The starting design is an antibody Fv that sits against a mostly helical face of its target, a DUF4440 domain-containing protein from Chloroflexota. All structures here are modelled, so every effect on binding is a prediction and not a measurement.

Target sequence: MSADPNIDEIVHRHGKAIVSMDIGQIMTDLMPEAMTKLQQAAGGGAAVQIHSYELLGHTRDGEDEVYDVKYIGPQSFTVRARWRRFGSEWKIADADIIARD

Starting design: VH: EVQLVQSGAEVKKPGSSVKVSCKASGYTFTSYYMHWVRQAPGQGLEWIGEINIENGKTKYNQKFKDRATLTVDKSTSTAYMELSSLRSEDTAVYYCARWVREELEGPKMVWGQGTLVTVSS VL: DIQMTQSPSSVSASVGDRVTITCKASQSIQPAYAWYQQKPGKSPKLLIYKLFNLYSGVPSRFSDSGSGTDFTLTISSLQPEDFATYFCQQWNPDFSTFGGGTKVEIK

This is the structural model for those sequences.
Amino acid sequence: MSADPNIDEIVHRHGKAIVSMDIGQIMTDLMPEAMTKLQQAAGGGAAVQIHSYELLGHTRDGEDEVYDVKYIGPQSFTVRARWRRFGSEWKIADADIIARD
Amino acid sequence: EVQLVQSGAEVKKPGSSVKVSCKASGYTFTSYYMHWVRQAPGQGLEWIGEINIENGKTKYNQKFKDRATLTVDKSTSTAYMELSSLRSEDTAVYYCARWVREELEGPKMVWGQGTLVTVSS
Amino acid sequence: DIQMTQSPSSVSASVGDRVTITCKASQSIQPAYAWYQQKPGKSPKLLIYKLFNLYSGVPSRFSDSGSGTDFTLTISSLQPEDFATYFCQQWNPDFSTFGGGTKVEIK
Repeated sequence: MSADPNIDEIVHRHGKAIVSMDIGQIMTDLMPEAMTKLQQAAGGGAAVQIHSYELLGHTRDGEDEVYDVKYIGPQSFTVRARWRRFGSEWKIADADIIARD
Repeated sequence: EVQLVQSGAEVKKPGSSVKVSCKASGYTFTSYYMHWVRQAPGQGLEWIGEINIENGKTKYNQKFKDRATLTVDKSTSTAYMELSSLRSEDTAVYYCARWVREELEGPKMVWGQGTLVTVSS
Repeated sequence: DIQMTQSPSSVSASVGDRVTITCKASQSIQPAYAWYQQKPGKSPKLLIYKLFNLYSGVPSRFSDSGSGTDFTLTISSLQPEDFATYFCQQWNPDFSTFGGGTKVEIK
């Protein structure tokens, strides 16, 4: 029975999708509000190739699961992603870039 | 070295169906989605849809929603695109494509070799 | 659905020329887009890909720009291997569409 996947597995799936540029999975994981916020934060900036990711931390906040994920490339950055359950699926309800190297 | 190998060319009559296979092999890191795209002779590219390899969930171009069916057989690492109620304008090369990551070169899209489907009476 | 209008449909150019290709989406806000190069009888080849403007990998003579509904591909100095057809593509959460293509031909 697989009705309730481990949120850690879902977060890793998203990280792998970012590294592999799997648009379908990336956009499936994001709520529209979070997508818009990340698009605005990215602006017209320089291209960045992501080589890997690292989970830095995880905090439960009420019914939300908040993960800090470092994306590693020529310029690394850290995203604080707020995951919330919507029915049988976990999605990113909010996201912030909290560090840039 | 990721490879996508598609089934061979097919000649079909109007009103019939075709099912194109796409077998994936070899990779360092894979995406979860397989994409399907077609190209009619002398024409541009047209997105058909995509399927999540892990859970079978699909998204379709509205134009094909009622006639296309994407499936996957995880045991054989093979994705399928079936198109029903074929018409002459469905004559095209059909491609599968998948994002992959290579250790030293980063992410890229790997395409199958294409499958020519000819619909004629 | 979002319509993608690509222009020009063809261009005749010489080695060393600057070539600019434009795609226009019928609606703004494009979370992801790509440019492909395709030679006759071959599968398309990814040339540029961006997701929220966070990723793109290309030879230095290729550049892209864009915001809102408009984005461009520029080849600053055309090389012999660049004679091909170029396609833009956009994705949104539920679907993707391609532009009609631009054939870059030797003059």

Residues are numbered sequentially along each chain, and the binder's are labelled heavy or light. The light chain covers a hydrophobic patch formed by target Met21, Ile23, Met27, Leu30 and Met35, and light Tyr55 pairs its backbone with that of target Val48. The heavy chain takes the more polar side, with hydrogen bonds to target Asp22, Gln25 and Thr28 and a salt bridge from heavy Lys57 to target Glu89. Each variant is made from, and compared with, the best design so far, called the baseline.

Mutating light proline 93 to leucine leaves the predicted hold on the target looser than the baseline's. The proline, in CDR-L3, rests against target Met35, whereas the leucine variant cannot be placed reliably on the target, so contacts offer no explanation. The starting design remains the baseline.

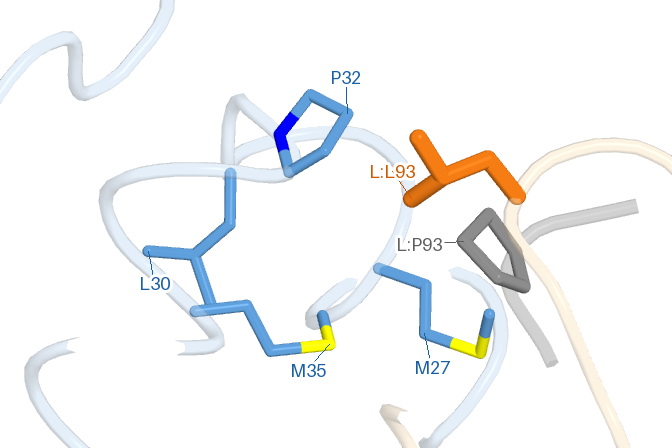
Light proline 93 (gray) to leucine (orange), with target Met27, Leu30, Pro32 and Met35 in blue. Here and below, any dashes link polar atoms that lie close in one sampled model; a bond that most other predictions lack is treated as absent in the text.

In this binder, changing heavy tryptophan 99 to phenylalanine, light tyrosine 49 to arginine and light tyrosine 55 to tryptophan is predicted to boost binding. In CDR-H3, heavy Trp99 lies against target Met21 and Asp22, while the smaller phenylalanine only grazes target Ser20 and Met21. Light Arg49, in the framework, keeps the tyrosine's contacts with target Met21 and Ile23. Light Trp55, in CDR-L2, retains the backbone hydrogen bond to target Val48 but packs against target Ala47 instead. Elsewhere, heavy Lys59 and light Asn53 gain hydrogen bonds to the target backbone. No mutation can be credited from this variant alone, and all three carry forward.

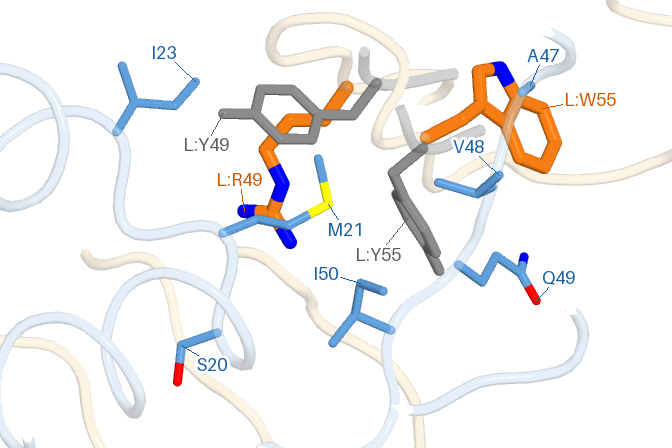
Light tyrosine 55 to tryptophan and tyrosine 49 to arginine, with target Met21, Ile23, Ala47 and Val48.

Heavy tyrosine 32 to serine, light proline 31 to leucine and light asparagine 92 to aspartate, applied together, yield what is modelled as a far looser binder. In the baseline, heavy Tyr32 of CDR-H1 meets target Arg13 and Gln25, light Pro31 of CDR-L1 meets target Met27, Met35 and Gln39, and light Asn92 skims target Met27. The variant has no dependable pose, perhaps because both chains lose packing, and is dropped.

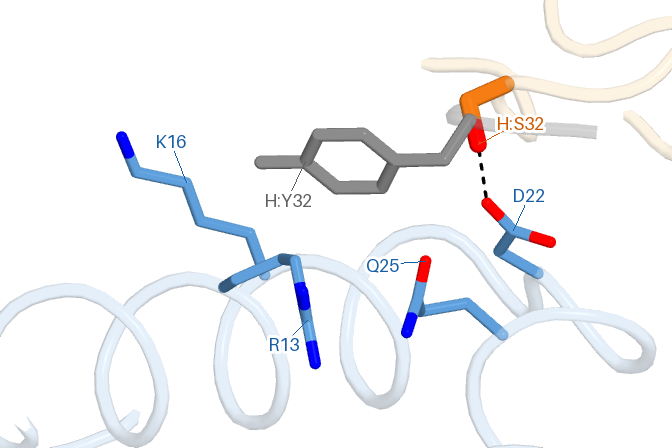
Heavy tyrosine 32 to serine, with target Arg13, Lys16, Asp22 and Gln25.

Light tryptophan 55 to lysine leaves the computed hold much looser. A flexible, charged chain probably cannot replace the broad ring lying on target Ala47, although the new complex is too uncertain to show this. The tryptophan stays.

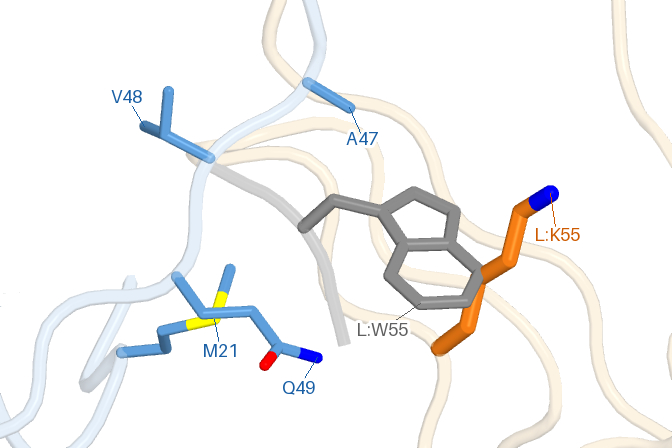
Light tryptophan 55 to lysine, overlaid on the earlier pose, with target Ala47, Val48 and Gln49.

Changing light phenylalanine 52 to threonine and light tryptophan 91 to phenylalanine sharply reduces predicted binding. Light Phe52, in CDR-L2, spans target Leu30, Met35, Leu38 and Gln39, and light Trp91, in CDR-L3, covers target Ile23. Both replacements are smaller and plausibly leave this hydrophobic surface poorly filled. No clear binding mode emerges, and neither is kept.

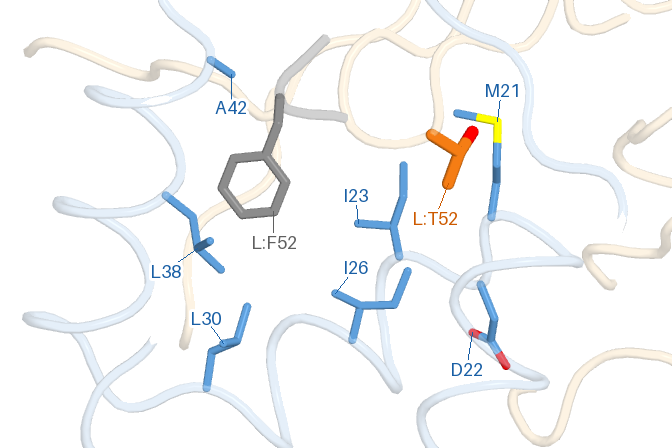
Light phenylalanine 52 to threonine, overlaid on the earlier pose, with target Ile26, Leu30 and Leu38.

Returning heavy phenylalanine 99 to tryptophan yields a much looser binder in the prediction. The phenylalanine makes only glancing contact with target Ser20 and Met21, yet the larger ring leaves the binder's placement unresolved. Space at this part of CDR-H3 may be limited. The result suggests that heavy Phe99 contributes to the earlier gain, and it is retained.

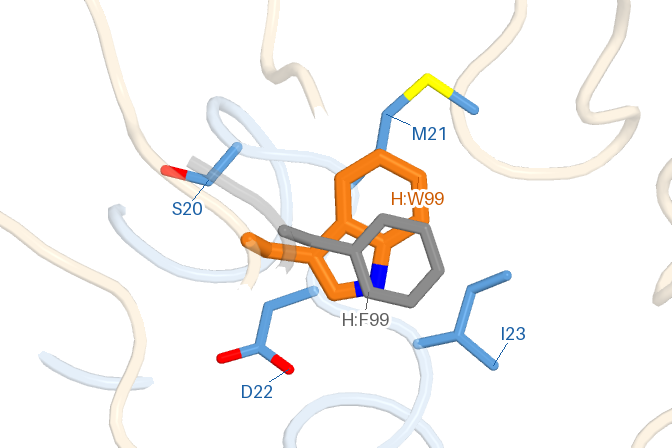
Heavy phenylalanine 99 to tryptophan, overlaid on the earlier pose, with target Ser20 through Ile23.

Light arginine 49 to isoleucine, light phenylalanine 52 to glutamate and light leucine 54 to valine leave the expected hold far looser. Light Arg49 normally meets target Met21 and Ile23, and light Leu54 reaches target Ile18, Ile50 and Phe77. Putting a carboxylate where light Phe52 sits among target leucines and methionine is probably costly, but the pose is uncertain and the effects cannot be separated. The baseline stands.

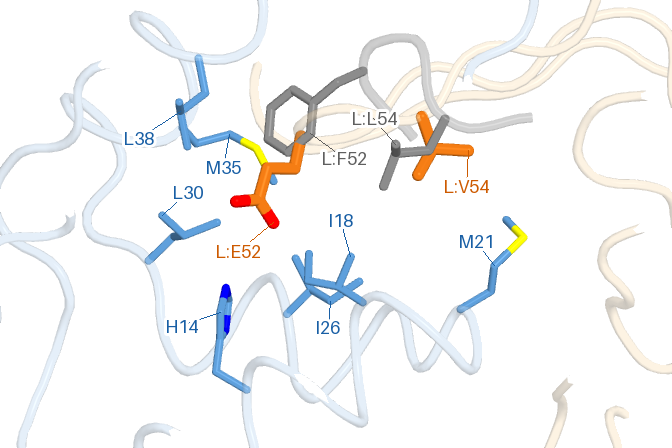
Light phenylalanine 52 to glutamate and leucine 54 to valine, with target Ile18, Leu30, Met35 and Leu38.

In this binder, heavy tyrosine 33 to asparagine with heavy lysine 59 to tyrosine reduces modelled binding. Both original residues, in CDR-H1 and CDR-H2 respectively, hydrogen-bond to target Thr28, and neither replacement does. Heavy Asn33 instead touches target Asp22, and heavy Tyr59 touches target Gly24. The pose shifts, costing heavy Tyr32 its contact with target Arg13 and bringing heavy Glu50 near the like charge of target Asp22. The pair is discarded.

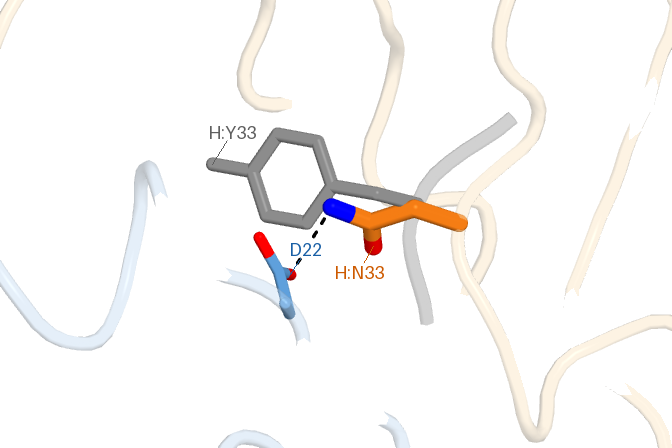
Heavy tyrosine 33 to asparagine near target Asp22, with the old binder overlaid on the new pose.

Heavy asparagine 52 to serine and light proline 93 to leucine, applied together, are predicted to yield a tighter binder. Heavy Ser52, in CDR-H2, gives up the asparagine's hydrogen bond to target Gln25 and makes no lasting contact. Light Leu93 extends the proline's contact with target Met35 to target Met27 and Pro32, a good chemical match. However, the same leucine fares worse alone in the starting design, so any benefit may depend on the serine or the earlier mutations. Both enter the baseline.

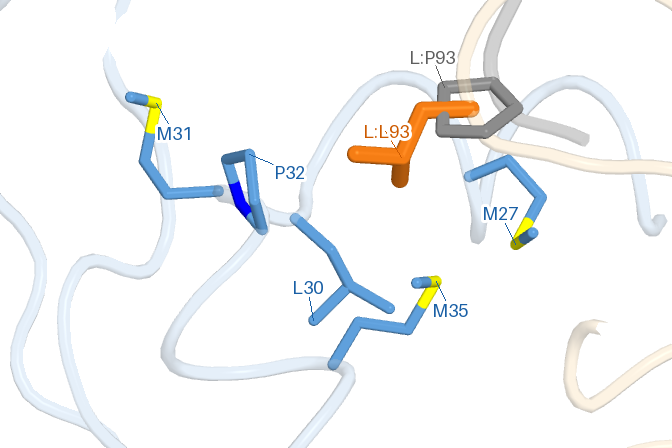
Light proline 93 to leucine, with target Met27, Pro32 and Met35.

On this new baseline, heavy phenylalanine 99 to tryptophan leaves the predicted hold far looser. The phenylalanine now contacts target Asp22 and Ile23, while tryptophan keeps only the first. Hydrogen bonds from heavy Thr30 to target Ser20 and from the heavy Tyr32 backbone to target Asp22 also disappear, as though the extra bulk displaces CDR-H1. Phenylalanine stays.

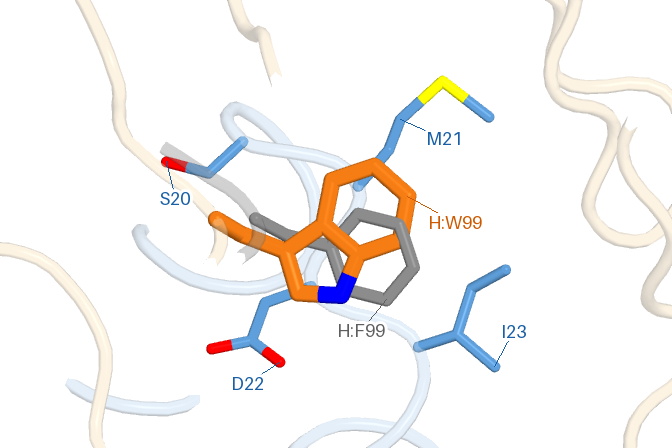
Heavy phenylalanine 99 to tryptophan, with target Ser20, Met21, Asp22 and Ile23.

Light proline 31 to histidine greatly reduces computed binding. Proline fits against target Met27, Met35 and Gln39, whereas histidine merely brushes the glutamine. A compact, nonpolar ring seems to suit these methionines better than a larger, polar one, and the proline is kept.

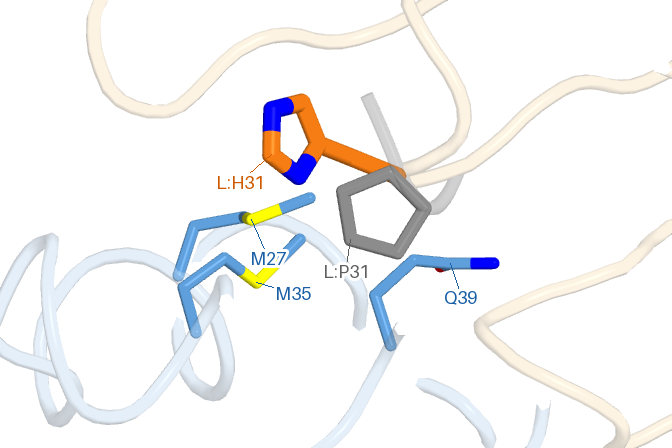
Light proline 31 to histidine, with target Met27, Met35 and Gln39.

Returning light arginine 49 to tyrosine yields a binder expected to be tighter. Either residue lies against target Met21 and hydrogen-bonds to its backbone, and the tyrosine actually loses contact with target Ile23. The gains are nearby, where light Leu51 picks up target Met21 and Ile23 and light Phe52 picks up target Met27. An uncharged ring may help CDR-L2 settle onto the hydrophobic patch. This variant becomes the baseline.

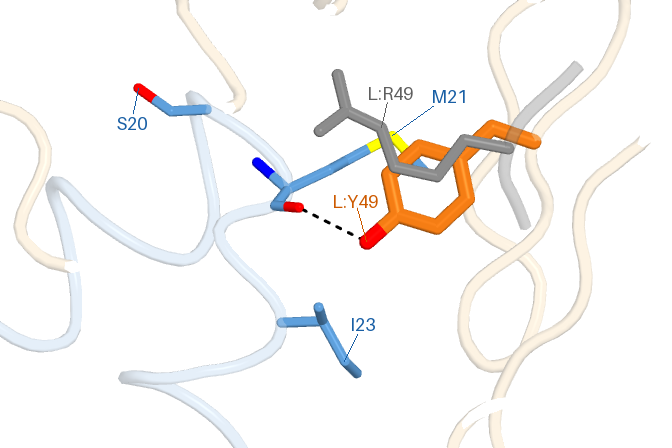
Light arginine 49 to tyrosine, with target Ser20, Met21 and Ile23.

Light proline 31 to arginine leaves the modelled hold much looser. Arginine abandons target Met27 and Met35 for a marginal contact with target Gln39, and light Phe52 also loses target Met27 and Leu30. As with histidine, a large polar side chain appears to fit poorly here, and it is not adopted.

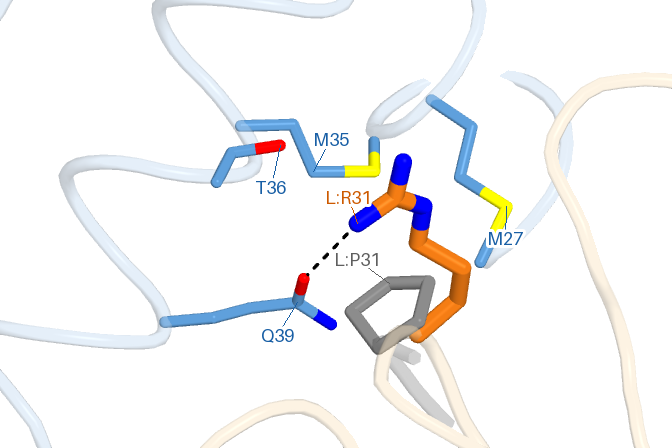
Light proline 31 to arginine, with target Met27, Met35, Thr36 and Gln39.

Changing heavy tyrosine 32 to proline and light tryptophan 55 to glutamate strongly reduces predicted binding. Each original residue combines packing with a backbone hydrogen bond, to target Asp22 and Val48 respectively. Proline could distort CDR-H1, and glutamate puts a charge beside nonpolar target Ala47, but no trustworthy pose is available to confirm either idea. The baseline is unchanged.

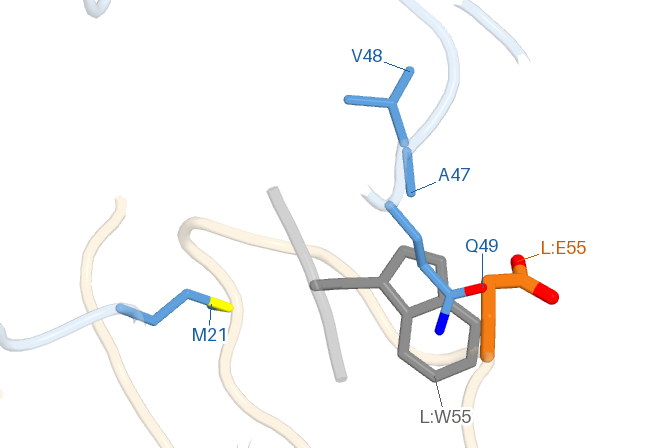
Light tryptophan 55 to glutamate, overlaid on the earlier pose, with target Ala47, Val48 and Gln49.

Heavy valine 100 to glutamine, heavy arginine 101 to tyrosine and light phenylalanine 52 to serine yield a binder computed to be far looser. In CDR-H3, heavy Val100 has no persistent target contact, but heavy Arg101 hydrogen-bonds to the backbones of target Val19 and Ile50, a bridge tyrosine is unlikely to reproduce. Serine meanwhile removes the light Phe52 ring from the hydrophobic patch. The variant's position on the target is unclear, and it is set aside.

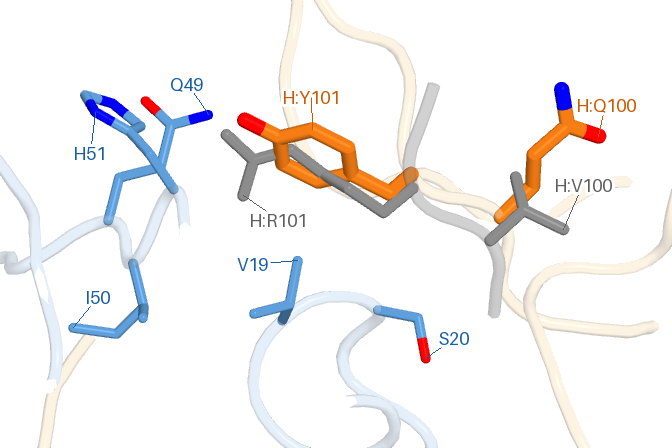
Heavy arginine 101 to tyrosine and valine 100 to glutamine, with target Val19, Ser20, Ile50 and His51.

Light proline 31 to leucine, light tryptophan 55 to glutamate and light phenylalanine 95 to glycine leave the predicted hold far looser. Light Leu31 preserves contact with target Met27 and Met35, but light Glu55 loses both target Ala47 and the backbone bond to target Val48. Light position 95 has no regular target contact either way, though glycine might loosen CDR-L3. The glutamate shows the clearest local loss without being isolated as the cause. None is carried forward.

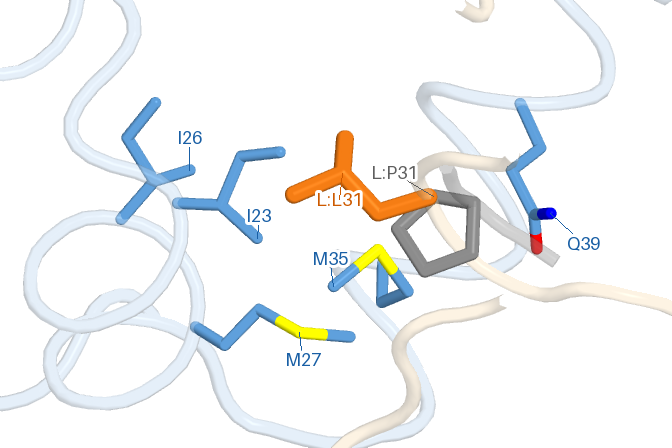
Light proline 31 to leucine, with target Met27, Met35 and Gln39.

In this binder, heavy tyrosine 32 to aspartate, light tryptophan 55 to tyrosine and light phenylalanine 95 to tyrosine greatly reduce expected binding. Heavy Asp32 keeps the backbone bond to target Asp22 but loses the ring's packing with target Arg13 and Gln25. Light Tyr55 still engages target Ala47 and Val48, and light Tyr95, like the phenylalanine, forms no stable contact. Light Leu51 and Phe52 also lose some hydrophobic contacts, so the cost may be shared between the chains. The baseline is retained.

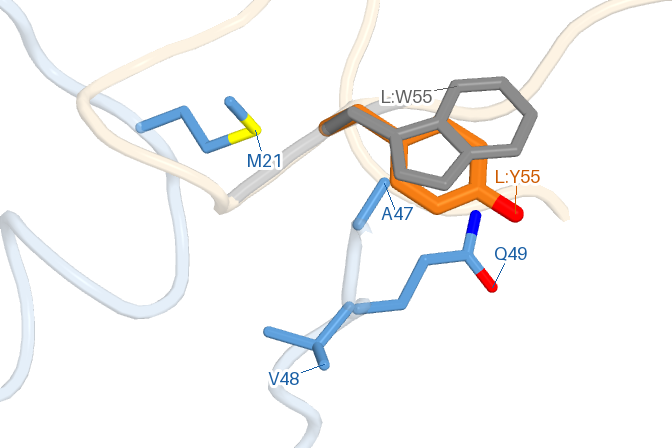
Light tryptophan 55 to tyrosine, with target Met21, Ala47, Val48 and Gln49.

The best design overall is: VH: EVQLVQSGAEVKKPGSSVKVSCKASGYTFTSYYMHWVRQAPGQGLEWIGEISIENGKTKYNQKFKDRATLTVDKSTSTAYMELSSLRSEDTAVYYCARFVREELEGPKMVWGQGTLVTVSS VL: DIQMTQSPSSVSASVGDRVTITCKASQSIQPAYAWYQQKPGKSPKLLIYKLFNLWSGVPSRFSDSGSGTDFTLTISSLQPEDFATYFCQQWNLDFSTFGGGTKVEIK

It differs from the start by heavy asparagine 52 to serine, heavy tryptophan 99 to phenylalanine, light tyrosine 55 to tryptophan and light proline 93 to leucine. Its interface is modelled with confidence, and it is predicted to bind far better than the starting design.

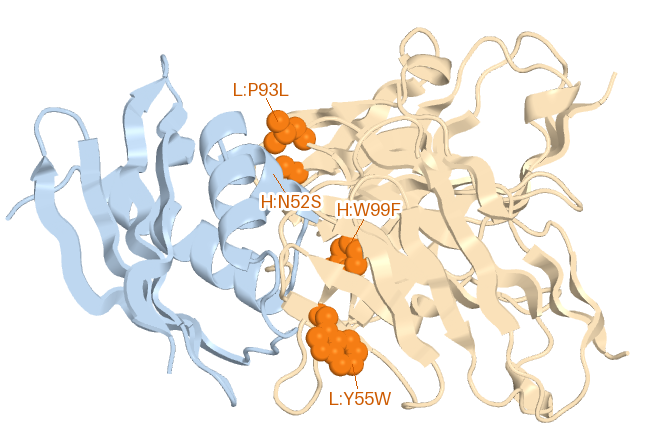
The final complex, with the target pale blue, the binder pale orange and side chains that differ from the start as orange spheres.

Against this target, the predictions favor close-fitting nonpolar cover for the patch around target Met21, Ile23, Met27 and Met35. That means a compact proline at light 31, phenylalanine at light 52, tyrosine over arginine at light 49 and, alongside heavy Ser52 in this background, leucine at light 93. Light Trp55 suits the target loop at Ala47 and Val48, where packing accompanies a backbone hydrogen bond. On the polar side, the favored design keeps tyrosines at heavy 32 and 33 and an arginine at heavy 101 to bond with the target backbone, although these, like light Phe52, are tested only in combinations. The clearest things to avoid, each predicted to be very costly alone, are the extra bulk of tryptophan at heavy 99, histidine or arginine at light 31, and lysine at light 55.